User: How does an antibody grip a surface where a run of acidic side chains lies beside hydrophobic patches and long, basic residues? Covering charges costs them their water, so the binder has to offer something in return. The target is a mitotic inducer protein phosphatase from Thermoproteota, possibly just one domain of it.

Target sequence: MGGKHGKYVYVKRGDGWYVKVRVFKNRPQDSPEKYLVVGPKRREAPITFQVLEEEDLPEEARRALYLV

Starting antibody Fv: VH: QVQLVQSGAEVKKPGASVKVSCKASGYNITNYAINWMRQAPGQGLEWMGWINLLIDYRKYADKFQGRVTFTLDTSISTAYMELSRLRSDDTAVYYCARKKRGTYGLAYWGQGTLVTVSS VL: DVVMTQSPLSLPVTLGQPASISCRSSQSVVGGAGVTYLHWYLQKPGQSPQLLIYKASNRASGVPDRFSGSGSGTDFTLKISRVEAEDVGVYYCMQGLHSPYTFGQGTKLEIK

Folding the sequences together gives this model.
């Protein structure tokens, strides 16, 4: 469980579902590859993960949350 | 008891730069974006952009691109907005603000910083 | 940019009477899962703006229930059922979906 350069967070969608996302901090901020949705949506986020809300992401990243 | 406390009023000449501070208390400043707005005298509110270190992201409204920089000093829980090459129409009250979780709305505002640019 | 158009821009009201403010966006402000990114702020004289209504219809903490918000898509309304002296100020609608985020021009509420 590393996470120093790639960060895993859960993002709470506007509908209350949680989506695991990997954020690549050293990728260009306008790159579509800066955010990677990982795995299916869940009803809860594990306590060990930081939880963001959809509104904490830029507009272009929010769309990806709804592909799962 | 989230609070945002801004630096004091400034008077600047055209062509100078100004750096407004916004000290956060009651939460960890790295966990939320800081939004910056301004309001010219007698005018409405204008969004300038935001900084979110959680995702290493900075957005500047196109109007300010190239003249504005947002930074954070996490050791003193303080956000900064620096605006360069000031013009008289940059005279405004500048605000920092943060969203409240679950609302998507800017619930916490600094008290405002008047920047006067006089020739 | 999404243009937010408020009406009226000046709203003189008699104490105890209702008030209504309209806000129209040039594009839909409804995002994923049907969440509406439309908020209302009140700026009292000499103060910072304060969040009044969020997501079109939800009162922020501490906001009296005489304030209500409604609408969908591009057309939104803020209502005050009975105006009190403390309601004086400038009301702004704001969209937070499309960058750059934008405010309406403001509606100045005054007591006649």
């Amino acid at each position: 469980m590393g996470g120093k350069h790639g960060k895993y967070v859960y993002v709470k969608r506007g509908d209350g579902w949680y989506v695991k996302v990997r954020v690549f901090k050293n990728r260009p901020q306008d790159s579509p590859e800066k955010y990677l949705v990982v795995g299916p949506k869940r009803r809860e986020a594990p306590i060990t993960f930081q939880v963001l809300e959809e509104e904490d992401l830029p507009e272009e990243a929010r769309r990806a949350l709804y592909l799962v | 008891q989230v609070q945002l406390v801004q630096s004091g009023a400034e008077v600047k000449k055209p062509g100078a730069s100004v750096k407004v501070s916004c000290k956060a208390s009651g939460y960890n400043i790295t966990n939320y974006a800081i939004n910056w707005m301004r309001q010219a005298p007698g005018q409405g509110l204008e969004w300038m952009g935001w900084i979110n270190l959680l995702i290493d992201y900075r957005k500047y409204a196109d109007k300010f691109q190239g003249r504005v920089t947002f930074t954070l000093d996490t050791s003193i829980s303080t956000a900064y907005m620096e605006l360069s090459r000031l013009r008289s129409d940059d005279t405004a009250v500048y605000y920092c603000a943060r969203k409240k979780r679950g609302t998507y709305g800017l619930a916490y505002w600094g008290q405002g910083t008047l920047v006067t640019v006089s020739s | 940019d999404v243009v937010m158009t408020q009406s009226p821009l000046s709203l003189p009201v008699t104490l105890g009477q209702p008030a209504s403010i309209s806000c129209r966006s040039s594009q839909s402000v409804v995002g994923g899962a049907g969440v509406t990114y439309l908020h209302w702020y009140l700026q009292k004289p000499g103060q910072s703006p304060q969040l009044l209504i969020y997501k079109a219809s939800n009162r922020a903490s501490g906001v009296p229930d005489r304030f209500s918000g409604s609408g969908s898509g591009t057309d939104f309304t803020l209502k005050i059922s009975r105006v009190e002296a403390e309601d004086v100020g400038v009301y702004y609608c704001m969209q937070g979906l499309h960058s750059p985020y934008t405010f309406g021009q403001g509606t100045k509420l005054e007591i006649k």

Model: In general, it needs polar partners for the charges and a close fit against the nonpolar surfaces. Every structure here is predicted, and every binding outcome is computed from those structures rather than measured. Residues are numbered sequentially along each chain, without an antibody numbering scheme. Each variant is made from, and compared with, the best design so far, called the template.

User: What happens with heavy-chain Tyr57Phe/Gly102Ser/Tyr104Phe plus light-chain Leu97Gly?

Model: Predicted affinity is far lower, so the starting design remains the template. There, heavy-chain Tyr57 hydrogen-bonds to target Glu60, and the backbones of heavy-chain Gly102 and Tyr104 bond to target Glu53 and Glu55. Phenylalanine lacks tyrosine's hydroxyl, and serine needs more room than glycine, but the variant cannot be placed reliably on the target, so the cause stays open.

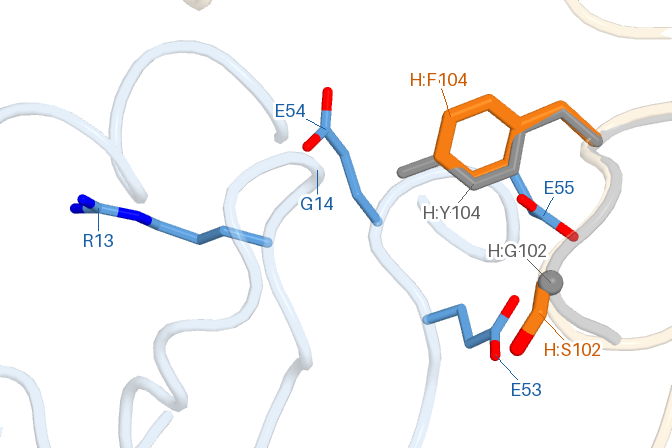
Heavy-chain Tyr104Phe/Gly102Ser is overlaid on the template's pose near target Glu53, Glu54 and Glu55, with old side chains gray, new ones orange and target residues blue. Throughout, dashed lines are the polar contacts of just the one model drawn; some don't hold up in repeat predictions, and the text doesn't count them.

User: What about light-chain Gly32Phe?

Model: Computed binding goes up, and this becomes the template. The glycine in CDR-L1 only grazes target Tyr66, whereas phenylalanine lies against Arg62, Arg63 and Tyr66 on a target helix. A flat ring probably suits both the tyrosine and the arginines' long side chains. Elsewhere, heavy-chain Lys99 gains a salt bridge to target Glu55, while heavy-chain Arg101 loses its bridge to target Glu53.

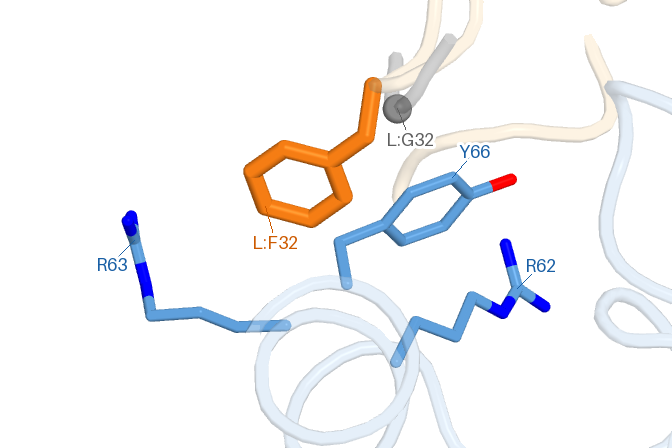
Light-chain Gly32Phe is shown with target Arg62, Arg63 and Tyr66.

User: And heavy-chain Arg58Asn/Gly102Asp with light-chain Phe32Ile/Gly96Gln?

Model: This variant ranks lower and is set aside. Heavy-chain Asp102 exchanges glycine's backbone bond to target Glu53 for a salt bridge to target Lys12 and a hydrogen bond to target Tyr18. Light-chain Ile32 no longer reaches target Arg63, and heavy-chain Trp50 and Ile55 lose contact with target Leu57. The new polar pairs may not repay these losses, though no single substitution can be blamed.

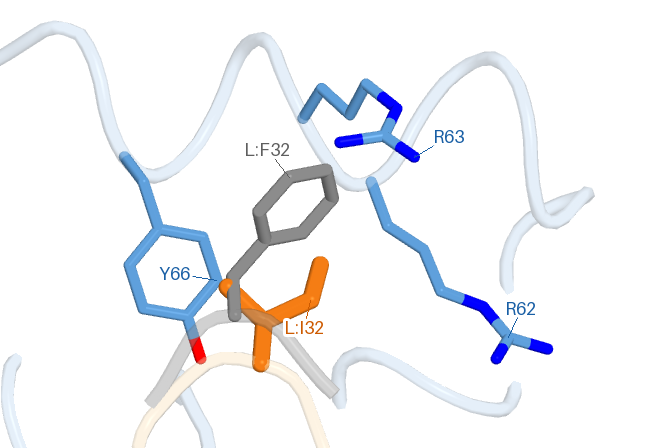
Light-chain Phe32Ile appears beside target Arg62, Arg63 and Tyr66.

User: How does heavy-chain Arg58Ile fare with light-chain Val30Ile/Thr36Tyr/Tyr101His?

Model: It comes out ahead in the prediction, and all four substitutions carry forward. Heavy-chain position 58 keeps its backbone bond to target Gln29. Light-chain positions 30 and 36 make no lasting target contact, and light-chain His101 gives up tyrosine's hydrogen bond to target Arg62. The benefit may be indirect, since heavy-chain Lys99 gains salt bridges to target Glu53 and Asp56, but the credit belongs to the group.

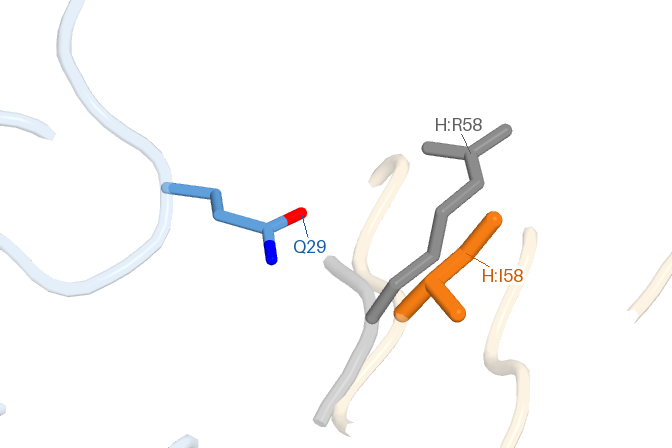
Heavy-chain Arg58Ile is shown with target Gln29.

User: What does light-chain Ser99Thr do?

Model: Predicted affinity is about the same, so the template keeps serine. Threonine preserves the backbone bond from CDR-L3 to target Glu59 and also bonds to it through its side chain. That addition may do little more than replace a bond to water.

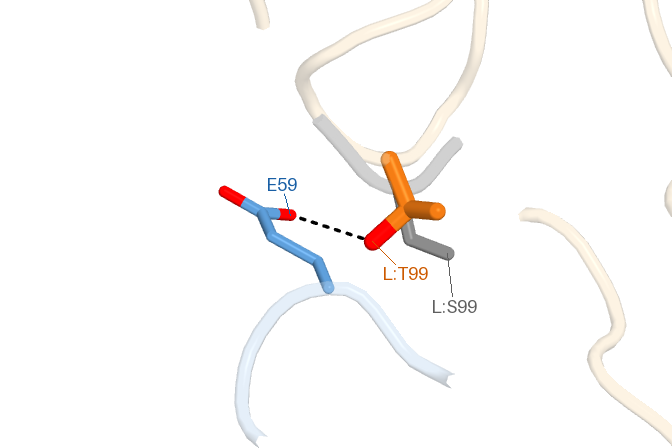
Light-chain Ser99Thr is drawn beside target Glu59.

User: And light-chain Phe32Leu?

Model: Predicted affinity decreases, and phenylalanine stays. Leucine still touches target Arg63 and Tyr66 but misses Arg62, and heavy-chain Arg101 loses a hydrogen bond to the backbone of target Val51. Although hydrophobic, the branched side chain seems to cover this helix less well than the ring.

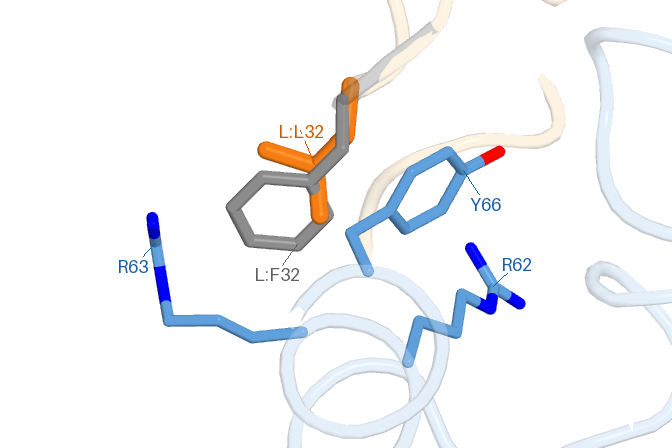
Light-chain Phe32Leu is shown against target Arg62, Arg63 and Tyr66.

User: What comes of heavy-chain Asn52Leu?

Model: Predicted affinity increases, making this the new template. The asparagine in CDR-H2 hydrogen-bonds to the backbone of target Asp56, while leucine rests against target Leu52 and Asp56. Nearby, heavy-chain Ile55 leaves target Pro58, meets target Leu52 and makes a backbone bond to target Lys34. A nonpolar cluster around the target's leucine is plausibly worth more than the asparagine's hydrogen bond.

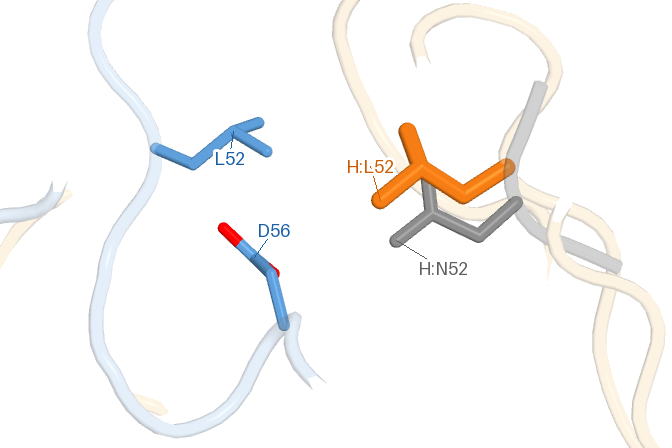
Heavy-chain Asn52Leu appears with target Leu52 and Asp56.

User: How about heavy-chain Tyr57Trp with light-chain Gly31Ser/Phe32Tyr/Leu97Tyr?

Model: The variant comes out far behind in the prediction and is dropped. Heavy-chain Trp57 keeps target Pro58 and adds Gln29, light-chain Tyr32 retains the helix contacts, and light-chain Tyr97 gains hydrogen bonds to target Glu54 and Arg62. Against that, heavy-chain Lys99 loses its packing against target Glu55, and heavy-chain Arg101 its bond to target Val51. These contacts do not explain so large a fall.

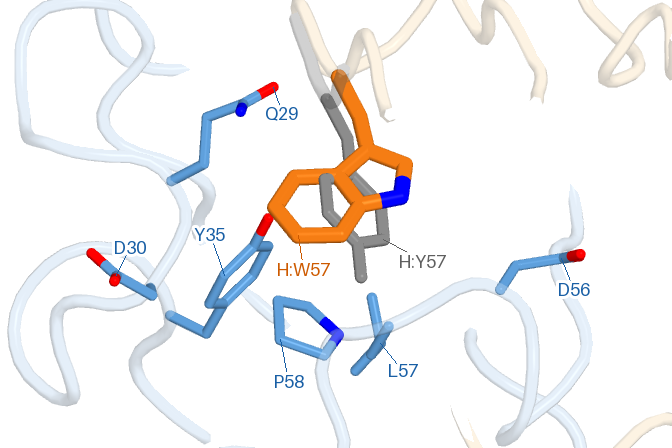
Heavy-chain Tyr57Trp is shown among target residues including Gln29, Leu57 and Pro58.

User: What is the effect of heavy-chain Tyr104Pro?

Model: Computed binding goes down, so tyrosine is retained. Its ring extends from CDR-H3 across target Glu53 and Glu55, whereas proline reaches only Glu53. Heavy-chain Leu52 and Ile55 also lose some packing. Proline's short reach and constrained backbone may both contribute.

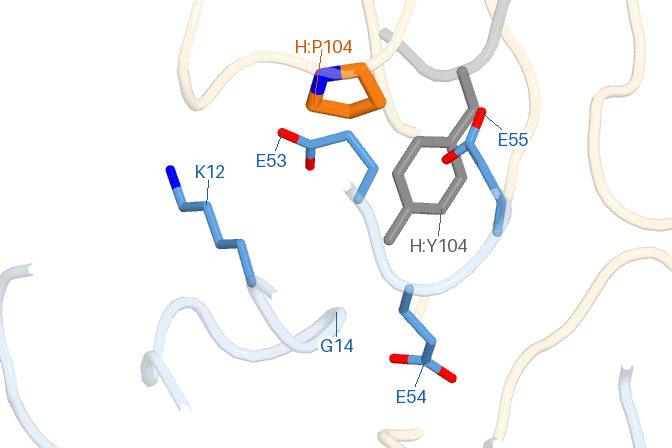
Heavy-chain Tyr104Pro is drawn near target Glu53, Glu54 and Glu55.

User: And heavy-chain Lys99Ser/Arg101Gly with light-chain Phe32His/Ala33Ser?

Model: It ranks far lower, leaving the template unchanged. The substitutions remove the lysine that pairs with target Glu53, Glu55 and Asp56 and the arginine that bonds to target Val51. They also make the light-chain surface against target Tyr66 more polar. Losing positive charge beside an acidic stretch is a plausible cause, but the prediction gives no dependable arrangement from which to read new contacts.

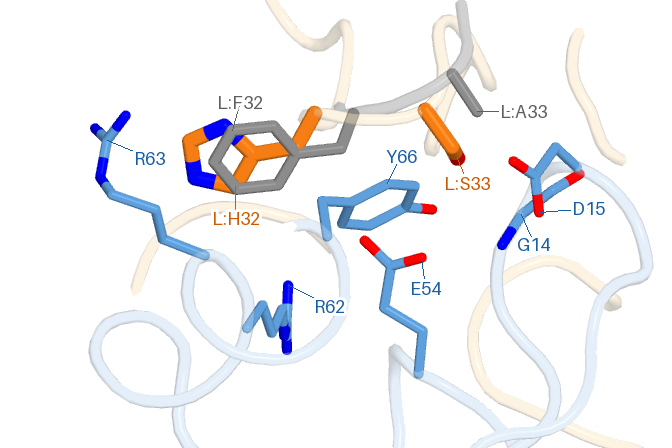
Light-chain Phe32His/Ala33Ser is overlaid on the template's pose near target Gly14, Asp15, Arg62, Arg63 and Tyr66.

User: What about heavy-chain Lys99Arg alone?

Model: Predicted affinity is lower, and lysine stays. Arginine makes the same salt bridges to target Glu53, Glu55 and Asp56, so charge pairing does not explain the difference. Its broader tip may shift CDR-H3, which would fit the loss of the bond between heavy-chain Arg101 and target Val51.

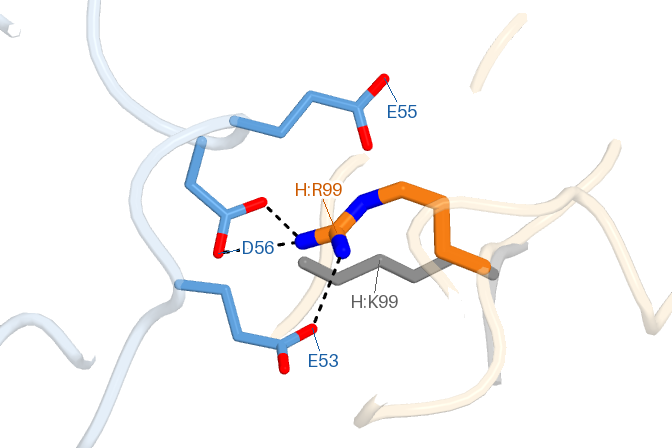
Heavy-chain Lys99Arg is shown with target Glu53, Glu55 and Asp56.

User: How does light-chain Phe32Tyr compare by itself?

Model: It ranks about level, and the template stands. Either ring covers target Arg62, Arg63 and Tyr66, so the hydroxyl appears to add little. This substitution alone therefore does not account for the large drop in the earlier combination containing it.

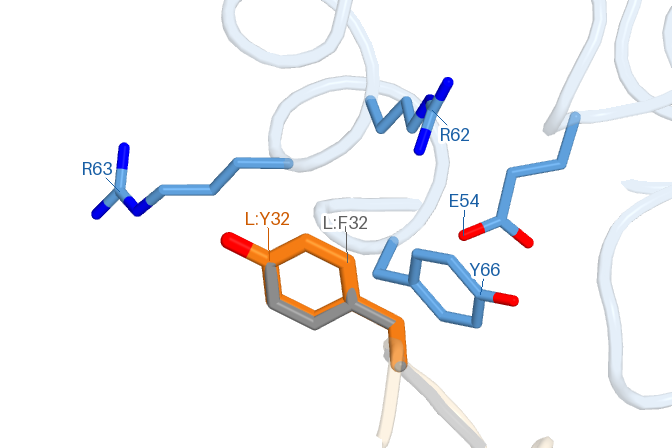
Light-chain Phe32Tyr appears beside target Glu54, Arg62, Arg63 and Tyr66.

User: What happens with heavy-chain Ala33Gly/Lys100Glu and light-chain Asn58Asp/Gly96Ser?

Model: This variant comes out behind in the prediction and is not kept. None of the original residues contacts the target consistently, and heavy-chain Glu100 and light-chain Ser96 merely brush target Glu53 and Arg62, respectively. Yet heavy-chain Lys99 loses its bridges to target Glu53 and Asp56. Reversing the charge next door may disturb that network, although its effect is not isolated here.

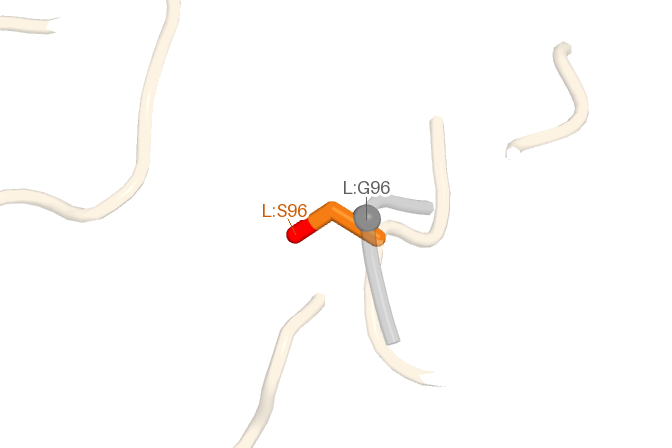
Light-chain Gly96Ser is shown with no target residue near enough to draw.

User: And light-chain His98Tyr?

Model: Computed binding holds about steady, so histidine remains. It hydrogen-bonds to target Glu59, which tyrosine only skims. That bond apparently contributes little on balance.

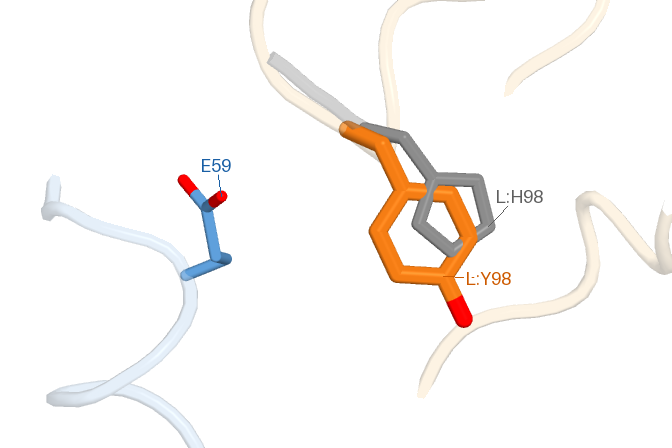
Light-chain His98Tyr is drawn with target Glu59.

User: What of heavy-chain Leu52His/Gly102Val/Tyr104Asn plus light-chain Ser99Thr?

Model: Predicted affinity decreases sharply, and nothing carries forward. Heavy-chain His52 keeps leucine's partners, and heavy-chain Asn104 adds hydrogen bonds to target Glu53 and Glu55. However, heavy-chain Val102 loses glycine's backbone bond to target Glu53, heavy-chain Lys99 loses its bridge to that residue, and light-chain Thr99 scarcely reaches target Glu59. Valine may distort a loop shape that glycine permits, but the substitutions cannot be judged separately.

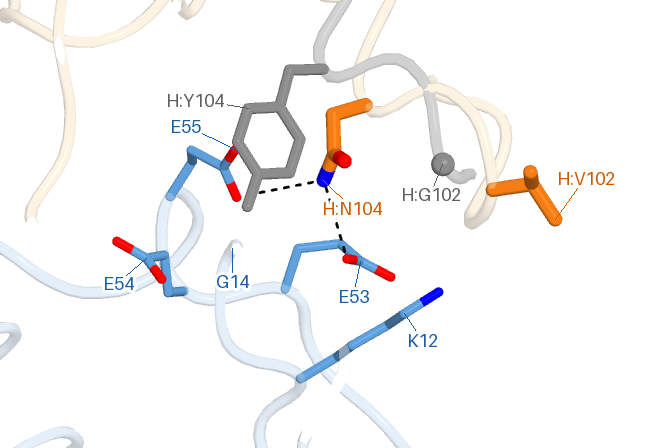
Heavy-chain Tyr104Asn/Gly102Val is shown near target Lys12, Glu53, Glu54 and Glu55.

User: How does heavy-chain Leu53Gln do with light-chain Phe32Pro/Val35Ile/Ser99Thr?

Model: It comes out roughly even in the prediction, and the template is retained. Heavy-chain position 53 still has no steady partner, while light-chain Ile35 and Thr99 preserve the contacts with target Gly14 and Glu59. Light-chain Pro32 touches target Tyr66 but neither arginine. Proline's rigidity or a regained bond from light-chain Tyr37 to target Glu54 might compensate, so an aromatic ring seems dispensable in this combination.

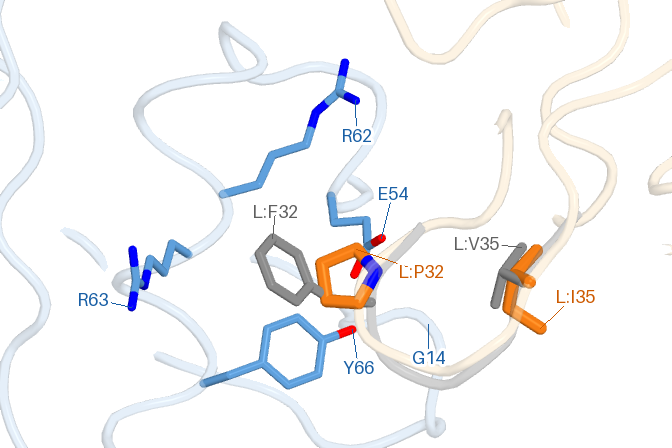
Light-chain Phe32Pro/Val35Ile appears with target Gly14, Arg62, Arg63 and Tyr66.

User: What does heavy-chain Asp56Ser do?

Model: Predicted affinity is essentially unchanged, and aspartate stays. In the template it has only glancing contact with target Lys25, Gln29 and Lys34, while serine rests against that same Lys25. With no salt bridge to lose, removing the charge seems to cost little.

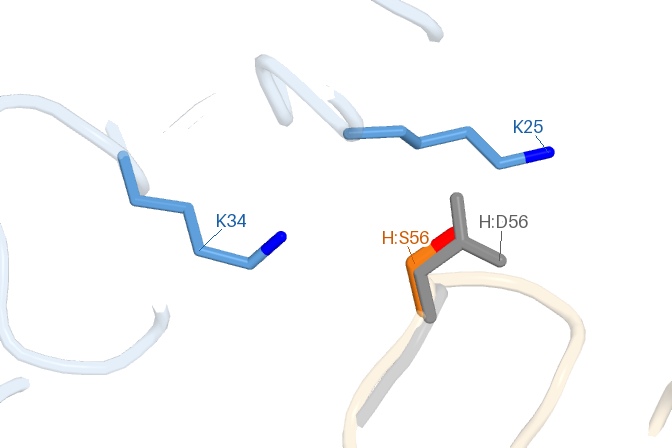
Heavy-chain Asp56Ser is shown beside target Lys25 and Lys34.

User: And light-chain Phe32Trp?

Model: It ranks about the same, so phenylalanine is kept. Tryptophan lies against target Arg62, Arg63 and Tyr66 just as phenylalanine does, suggesting that the smaller ring already covers the useful surface.

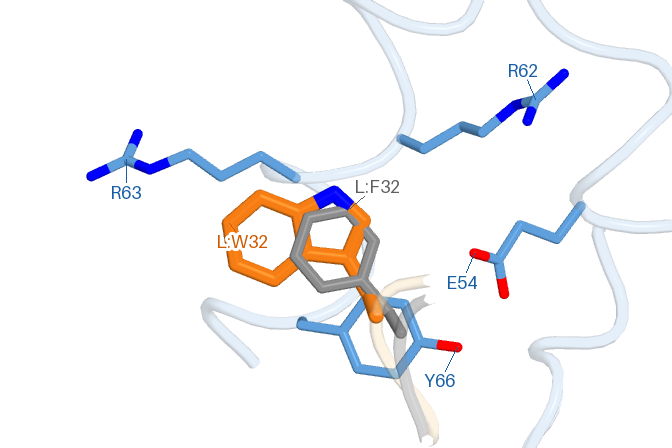
Light-chain Phe32Trp is drawn with target Glu54, Arg62, Arg63 and Tyr66.

User: Which design is best overall?

Model: The one carrying heavy-chain Asn52Leu/Arg58Ile and light-chain Val30Ile/Gly32Phe/Thr36Tyr/Tyr101His. Its predicted affinity is far higher than the starting design's, and its interface is modelled with confidence.

Its sequence: VH: QVQLVQSGAEVKKPGASVKVSCKASGYNITNYAINWMRQAPGQGLEWMGWILLLIDYIKYADKFQGRVTFTLDTSISTAYMELSRLRSDDTAVYYCARKKRGTYGLAYWGQGTLVTVSS VL: DVVMTQSPLSLPVTLGQPASISCRSSQSVIGFAGVYYLHWYLQKPGQSPQLLIYKASNRASGVPDRFSGSGSGTDFTLKISRVEAEDVGVYYCMQGLHSPHTFGQGTKLEIK

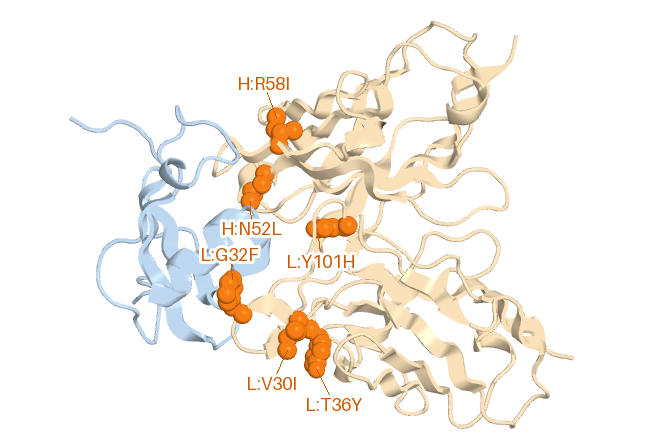
The whole final complex is shown with the target pale blue, the binder pale orange and side chains that differ from the start as orange spheres.

User: What does this target want from a binder?

Model: The predictions favor a positive charge at the acidic stretch, supported by close packing. Heavy-chain position 99 meets target Glu53, Glu55 and Asp56, with lysine preferred to arginine. Beside it, heavy-chain Gly102 offers a backbone bond and Tyr104 a broad surface. At heavy-chain position 52, leucine is favored over asparagine, joining heavy-chain Leu54 and Ile55 around target Leu52. At light-chain position 32, phenylalanine, tyrosine and tryptophan serve about equally against target Arg62, Arg63 and Tyr66, while proline keeps pace in one combination.

The predictions disfavor glycine or leucine at light-chain position 32 and proline at heavy-chain position 104. Removing positive charge from CDR-H3 or replacing heavy-chain Gly102 also looks risky, though that evidence comes only from combined substitutions. Extra hydrogen bonds alone do not reliably raise predicted affinity, so the favored course is to preserve the lysine's salt bridges and fit the nonpolar surfaces around them.